A minibinder for a bacterial DUF695 protein

The starting design is an 87-residue minibinder that lays its first strand beside a strand of its target, a bacterial DUF695 domain-containing protein, and rests its second helix against a target helix.

Target: ILKSSEISRLDKITRSHTDADEFVSLEGETNEGLPLLATLNRTLLTWDQKASHPWMMLIEISYDGQYSNGMPASTDYELLNLIEDALLQELKDVDGYLNIGRETGNHLRTIYFACKKFRKPSKVIDQVIEKYKGNFEIEVSLFKDKFWRALSKFTG

Starting design: SIYYYKGPGLPLEKRLEALQLAAALLRAAGRASSSRPIRIYLEVDEDGTPTASYEEDDEAEDEDDGSYETVLADLEEMIDDAREQLQ

Backbone model:
Amino acid sequence: ILKSSEISRLDKITRSHTDADEFVSLEGETNEGLPLLATLNRTLLTWDQKASHPWMMLIEISYDGQYSNGMPASTDYELLNLIEDALLQELKDVDGYLNIGRETGNHLRTIYFACKKFRKPSKVIDQVIEKYKGNFEIEVSLFKDKFWRALSKFTG
Amino acid sequence: SIYYYKGPGLPLEKRLEALQLAAALLRAAGRASSSRPIRIYLEVDEDGTPTASYEEDDEAEDEDDGSYETVLADLEEMIDDAREQLQ
């Protein structure tokens, strides 16, 4: 996981004409100058009911970015998107599992969920890790974070 | 409280061991030694041995969420879940 001390800057680029869930793109770089890209749900980042979803799940997927300046090659990019799609199929917002967004760069994609309960996310991610173990090393942090401090680097 | 499950996909059996260690450590320390919010770490060392530790959570903003009783209840729920999955 990239700590805030390892990020030299993170600039915000806001898309216009977003729906009720206002997704935004942020660009930044590491202290070494490698690009970082994030796609985040701005509506959720400013939401006043965060405590109702106190289980934070960070899914850290290591890919080979050595030929793409720390970004995934196109085949890995497709697989990373398939992993996120699989998670979204199982972890629905109406059931209490909020996809906050993702961050990509420096050989790492991090996907963020804020959850009402931990049991289903824990089981789903174990299945995803097993399915994709031949493609990626996946590390998971699942912890209580009532005020979503893990996302503070994305807010001002 | 906040607690961590961090590592290369900590296997369910080792996760149960780490959770049981964390609960045992917390019970042995008792409520008086945990007057501030706490954070628990579940990890696997370089030999593959599950470990558990805890520290005060200086960043917690809700004392009830990190209380001894709340953290212990969360650990017990996670232990129950792991046992159910292993059966």

The binder's second helix touches the target's W55, F118 and K123 and forms salt bridges with R119 and K144. An acidic binder loop meets the target's K146, F147 and R149, while binder R15 pairs with target D126.

All structures here are computed, and every effect on binding is a prediction, not a measurement. Each variant is compared with the parent, the best design so far. Substitutions are always in the binder.

Binder D81, in the second helix, lies against target F118 and forms a salt bridge with R119. Would you expect the D81→F variant to bind more tightly or more loosely than the parent?

Prediction: Neither; it binds about as well, and the parent stays. The ring packs against target F118 and R119, but the salt bridge goes, as does one between binder E61 and target R149. Gains and losses probably cancel.

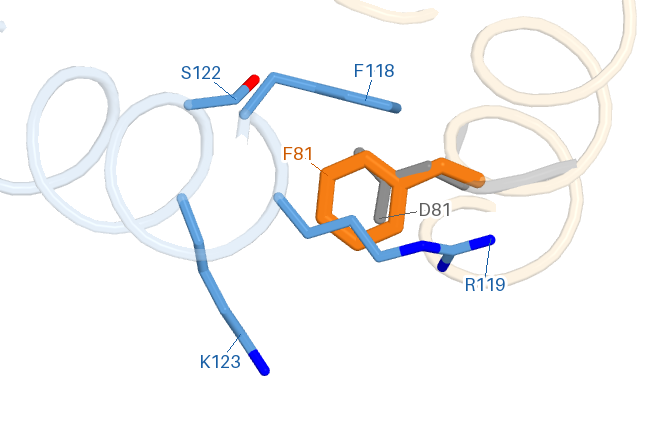
D81→F beside target F118, R119, S122 and K123, with the old side chain gray, the new one orange and the target's residues blue. Here and below, any dashes link polar atoms that lie close in one sampled model; a bond that most other predictions lack is treated as absent in the text.

Binder P8, in the loop after the first strand, only grazes target E137, I138 and E139. Does P8→F make a better or a worse binder in the model?

Prediction: A better binder, and the new parent. F8 settles against target S122, I125, V140 and L142, between helix and strand. Binder K6 gains a salt bridge with target E139, and the backbone of binder G9 hydrogen-bonds to target D126. The ring likely covers a largely hydrophobic patch that proline left unused.

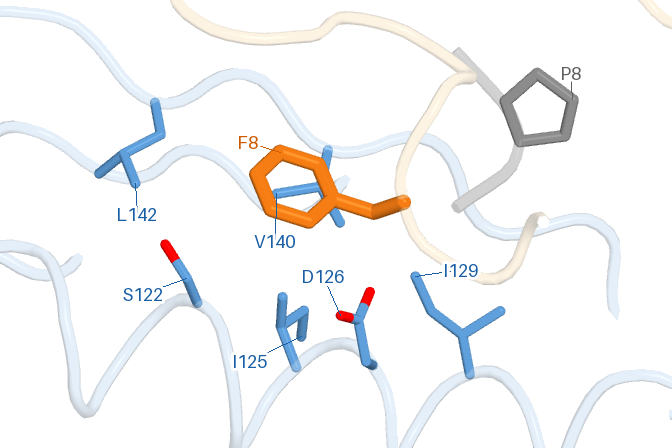
P8→F, with the old binder laid onto the new pose, near target S122, I125, V140 and L142.

With F8 in place, binder D81 still touches target F118 and pairs with R119. Is any binding benefit expected from D81→F on this parent?

Prediction: Yes, a benefit, and F81 is carried forward. The ring now reaches target K123 as well as F118 and R119, and no contacts are lost elsewhere. Perhaps F8 seats the binder so that the added packing outweighs the salt bridge. A substitution's value can depend on the rest of the design.

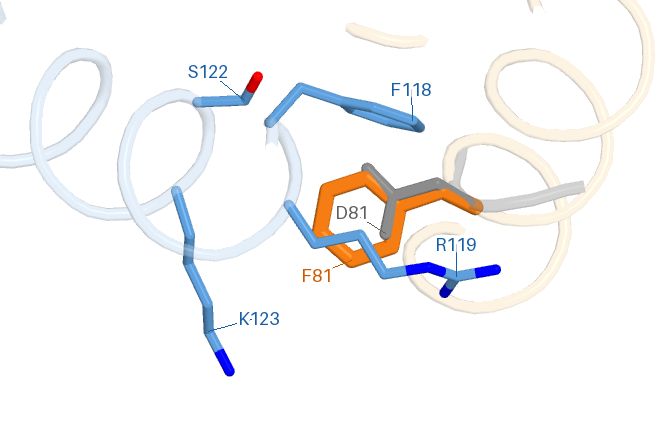
D81→F in the F8 design, beside target F118, R119, S122 and K123.

Binder Y3, in the first strand, leans on target F143. Can you tell whether Y3→I compromises modelled binding?

Prediction: No, binding is intact, though no better, so Y3 stays. I3 makes a backbone hydrogen bond with target K144, binder Y4 takes over the contact with F143, and the backbone bond to target L142 passes from binder Y4 to Y5. The strand seems to adjust without cost.

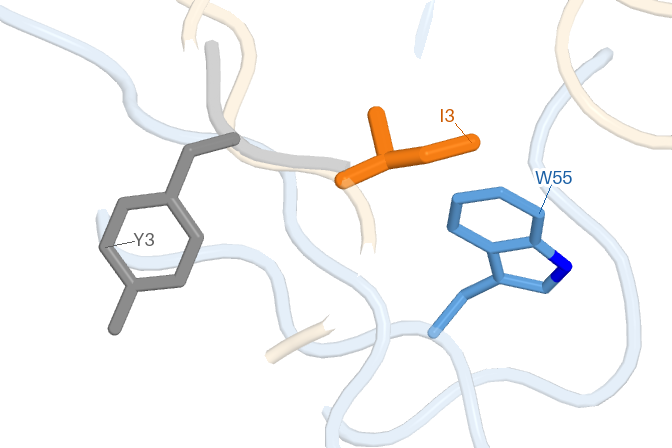
Y3→I, with the old binder laid onto the new pose, near target W55.

Next door, binder I2 has only glancing contact with target W55, L142, F143 and K144. Should the I2→Q variant be predicted to hold the target more tightly or more loosely?

Prediction: More loosely, so I2 stays. Q2 packs against target K144, but binder Y4 loses its backbone bond to L142, and no neighbor replaces it. Branched isoleucine favors strand structure, so glutamine may support the pairing less well.

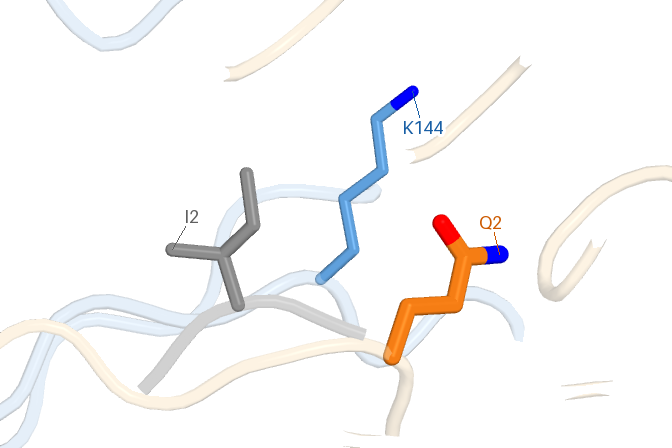
I2→Q, with the old binder laid onto the new pose, beside target K144.

Binder F8 sits among target S122, I125, V140 and L142. How would you assess F8→W: a better or a worse binder, as computed?

Prediction: A worse binder, and F8 is kept. Tryptophan hydrogen-bonds to target S122 but loses I125, while the backbone bonds from binder Y4 to target L142 and from binder G9 to target D126 disappear. The larger ring probably fits poorly and displaces its neighbors.

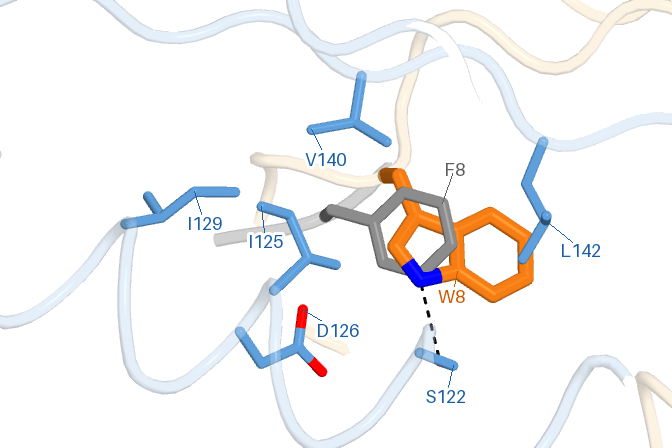
F8→W among target S122, I125, V140 and L142.

Binder L10, in the same loop, makes no lasting contact with the target. Any predicted benefit from L10→K?

Prediction: Yes, and this variant becomes the parent. K10 makes no lasting contact either. Elsewhere, binder F81 gains target S122 and the backbone bond to target L142 moves from binder Y4 to Y5, but these shifts do not clearly explain the gain. Lysine may simply suit an exposed loop better than leucine.

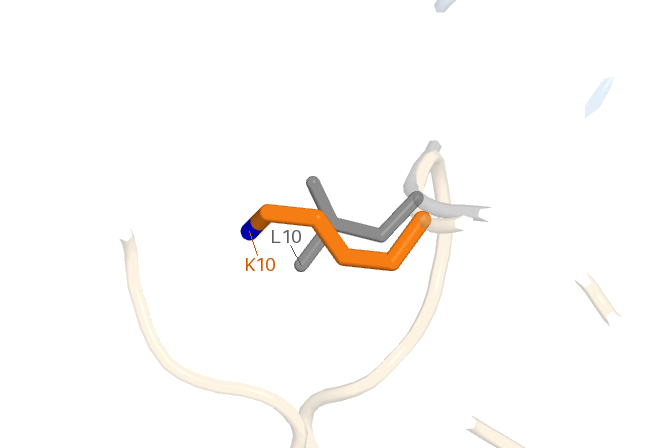
L10→K, with no target residue close enough to be drawn.

Binder E63 belongs to the acidic loop but does not consistently touch the target. Would E63→A compromise binding in the model?

Prediction: No, binding is about the same, and the parent stands. Alanine also stays clear of the target, and other contacts are unchanged. This charge appears dispensable.

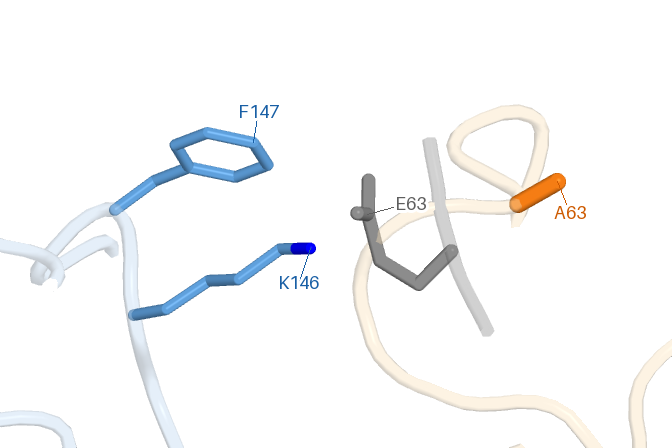
E63→A near target K146 and F147.

Binder E84, near the end of the second helix, forms a salt bridge with target R119. Is the E84→Y variant expected to bind more tightly or more loosely?

Prediction: Neither; it roughly matches the parent and is not adopted. Tyrosine finds no stable partner, and binder F81 loses touch with target S122. The bridge probably contributes little, perhaps because binder E77 also pairs with R119.

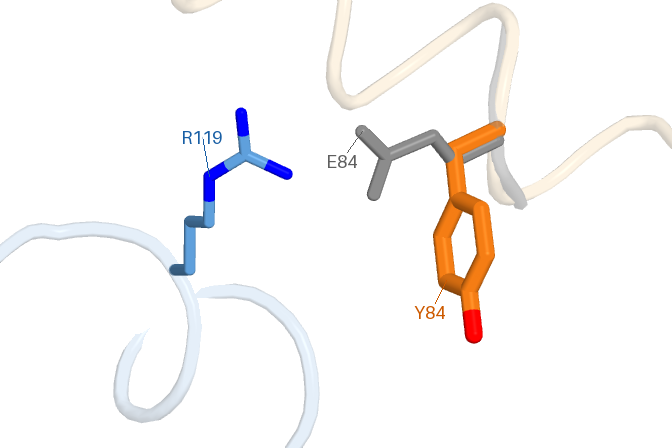
E84→Y near target R119.

Binder E77, in the same helix, both pairs with target R119 and rests on F118. Does E77→A give a better or a worse predicted binder?

Prediction: Neither; it stays comparable, and E77 remains. Alanine still touches target F118, although the salt bridge and binder F81's contact with S122 are lost. Target R119 seems able to spare either glutamate, but removing both is untested.

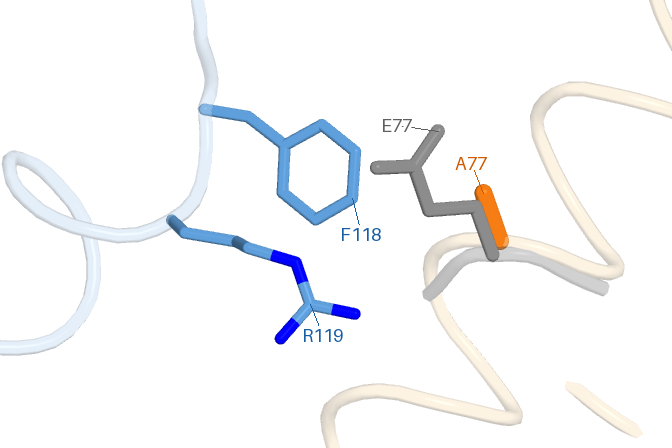
E77→A beside target F118 and R119.

Binder S1, at the tip of the first strand, just brushes target K144. Does the model find any binding benefit in S1→N?

Prediction: It does, and N1 joins the parent. Asparagine packs against target K144. Binder Y4 packs against target L142 and takes back the backbone bond from Y5, and binder K6 rests on target E139. The longer side chain may steady the end of the strand.

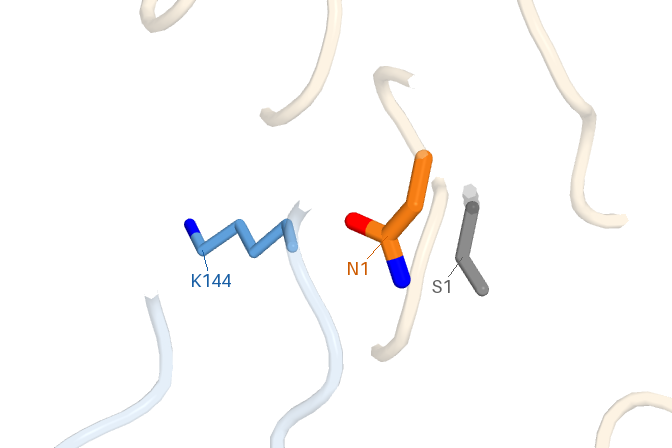
S1→N beside target K144.

Binder Y5, just past the first strand, has a backbone hydrogen bond to target S141. Can you say whether Y5→F compromises predicted binding?

Prediction: Yes, binding is compromised, so Y5 stays. F5 touches target S141 without the hydrogen bond, and binder M78 loses contact with target L142. Only a hydroxyl is removed, and the lost bond belongs to the backbone, so the effect is presumably indirect.

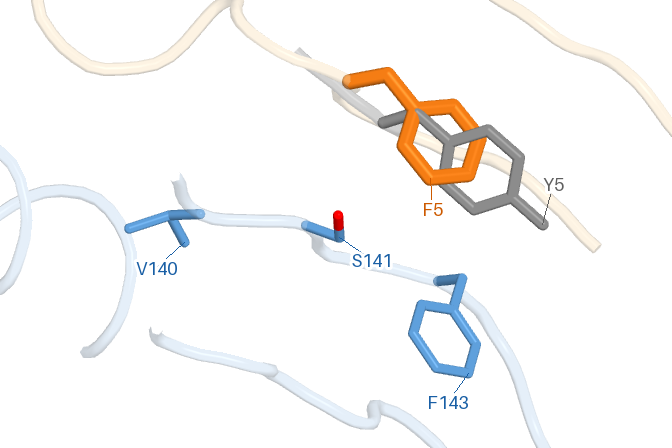
Y5→F near target V140, S141 and F143.

Binder G9 hydrogen-bonds through its backbone to target D126. Will the G9→K variant bind more tightly or more loosely in the model?

Prediction: Far more loosely, and G9 is retained. Lysine forms salt bridges with target E137 and E139, but the D126 bond goes, and binder Y4 and M78 both stop packing against target L142. Glycine likely permits a loop shape that lysine cannot easily adopt, and the new charge pairs do not make up for it.

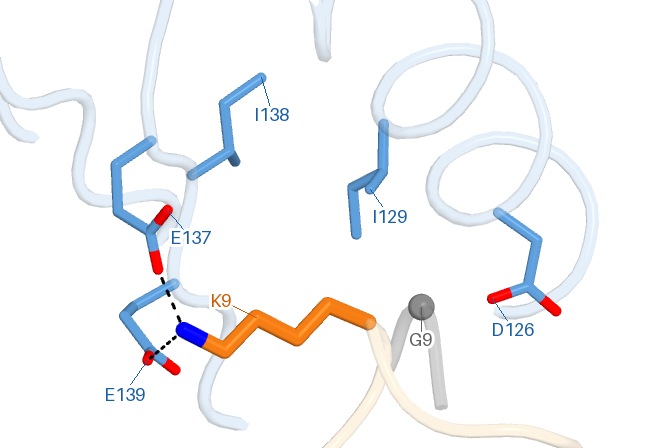
G9→K near target D126, I129, E137 and E139.

Binder E59, in the acidic loop, has a backbone hydrogen bond to target R149. Would you judge E59→S to make a better or a worse binder, as modelled?

Prediction: Neither; the two are comparable, and the parent is unchanged. Serine only skims target R149, while binder D62 gains contact with target F147. The loop seems able to trade one contact for another.

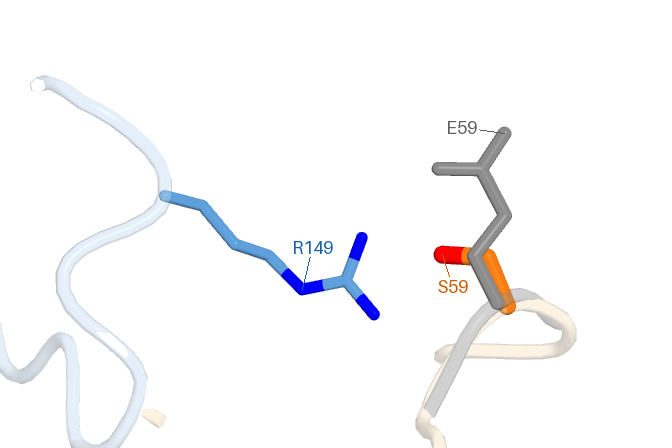
E59→S beside target R149.

Binder F81 spreads across target F118, R119, S122 and K123. Any computed benefit from F81→V?

Prediction: None. It is a liability, so F81 stays. Valine reaches only target R119, and binder M78 loses target L142. Being hydrophobic is apparently not enough: valine is too short to cover this surface, and it also suits helices less well.

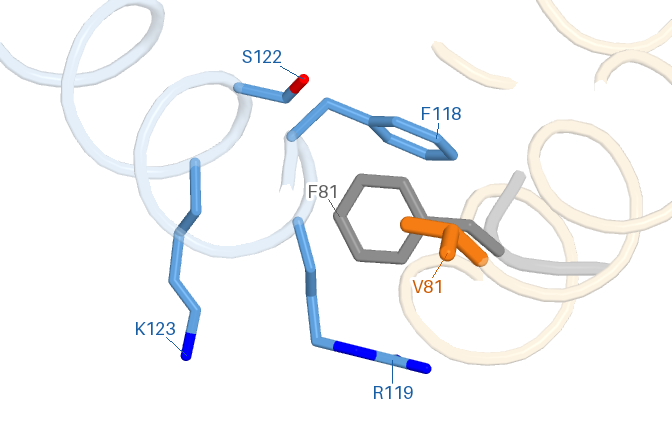
F81→V beside target F118, R119, S122 and K123.

Binder F8 still nestles against target S122, I125, V140 and L142. Is F8→K expected to compromise binding?

Prediction: Yes, severely, and the parent is kept. Lysine hydrogen-bonds to target S122, forms a salt bridge with D126 and touches I125 and V140, but no longer reaches L142. Binder N1 and I2 also let go of target K144. A flexible, charged chain is probably a poor replacement for a ring on this hydrophobic patch.

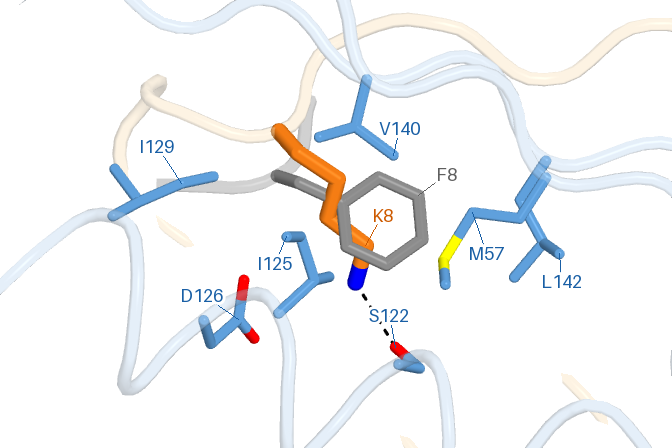
F8→K among target S122, I125, D126, V140 and L142.

The best design carries S1→N + P8→F + L10→K + D81→F. It is predicted to bind far better than the start, and its modelled interface is a confident one.

Final design: NIYYYKGFGKPLEKRLEALQLAAALLRAAGRASSSRPIRIYLEVDEDGTPTASYEEDDEAEDEDDGSYETVLADLEEMIDFAREQLQ

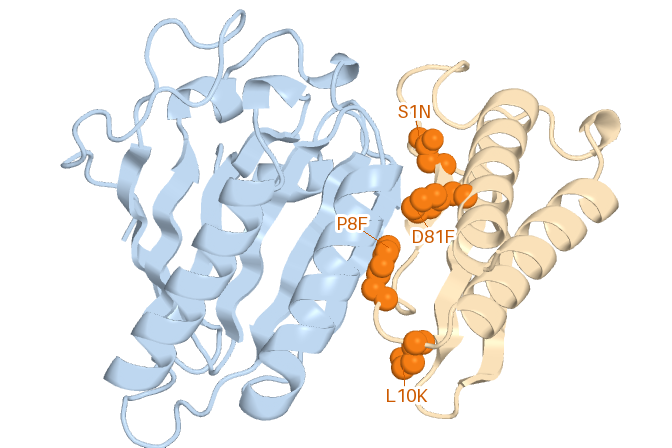
The whole final complex, with the target pale blue, the binder pale orange and the side chains that differ from the start as orange spheres.

What, then, does this target want? The predictions favor phenylalanine at binder position 8, against target I125, V140 and L142, and with it another at 81, across target F118, R119, S122 and K123. They favor a binder strand paired with target L142 and K144, with asparagine at 1, isoleucine at 2 and tyrosine at 5. In the following loop they favor glycine at 9, bonded to target D126, and lysine over leucine at 10.

Binder positions 3, 59, 63, 77 and 84 each tolerate the substitution tried. Binder D74 and M78 also sit in the interface, near target W55, but their importance is untested. The predictions argue against a bulkier or charged residue at 8, a short branched one at 81, and any salt bridge bought at the cost of hydrophobic packing or the loop's backbone hydrogen bond.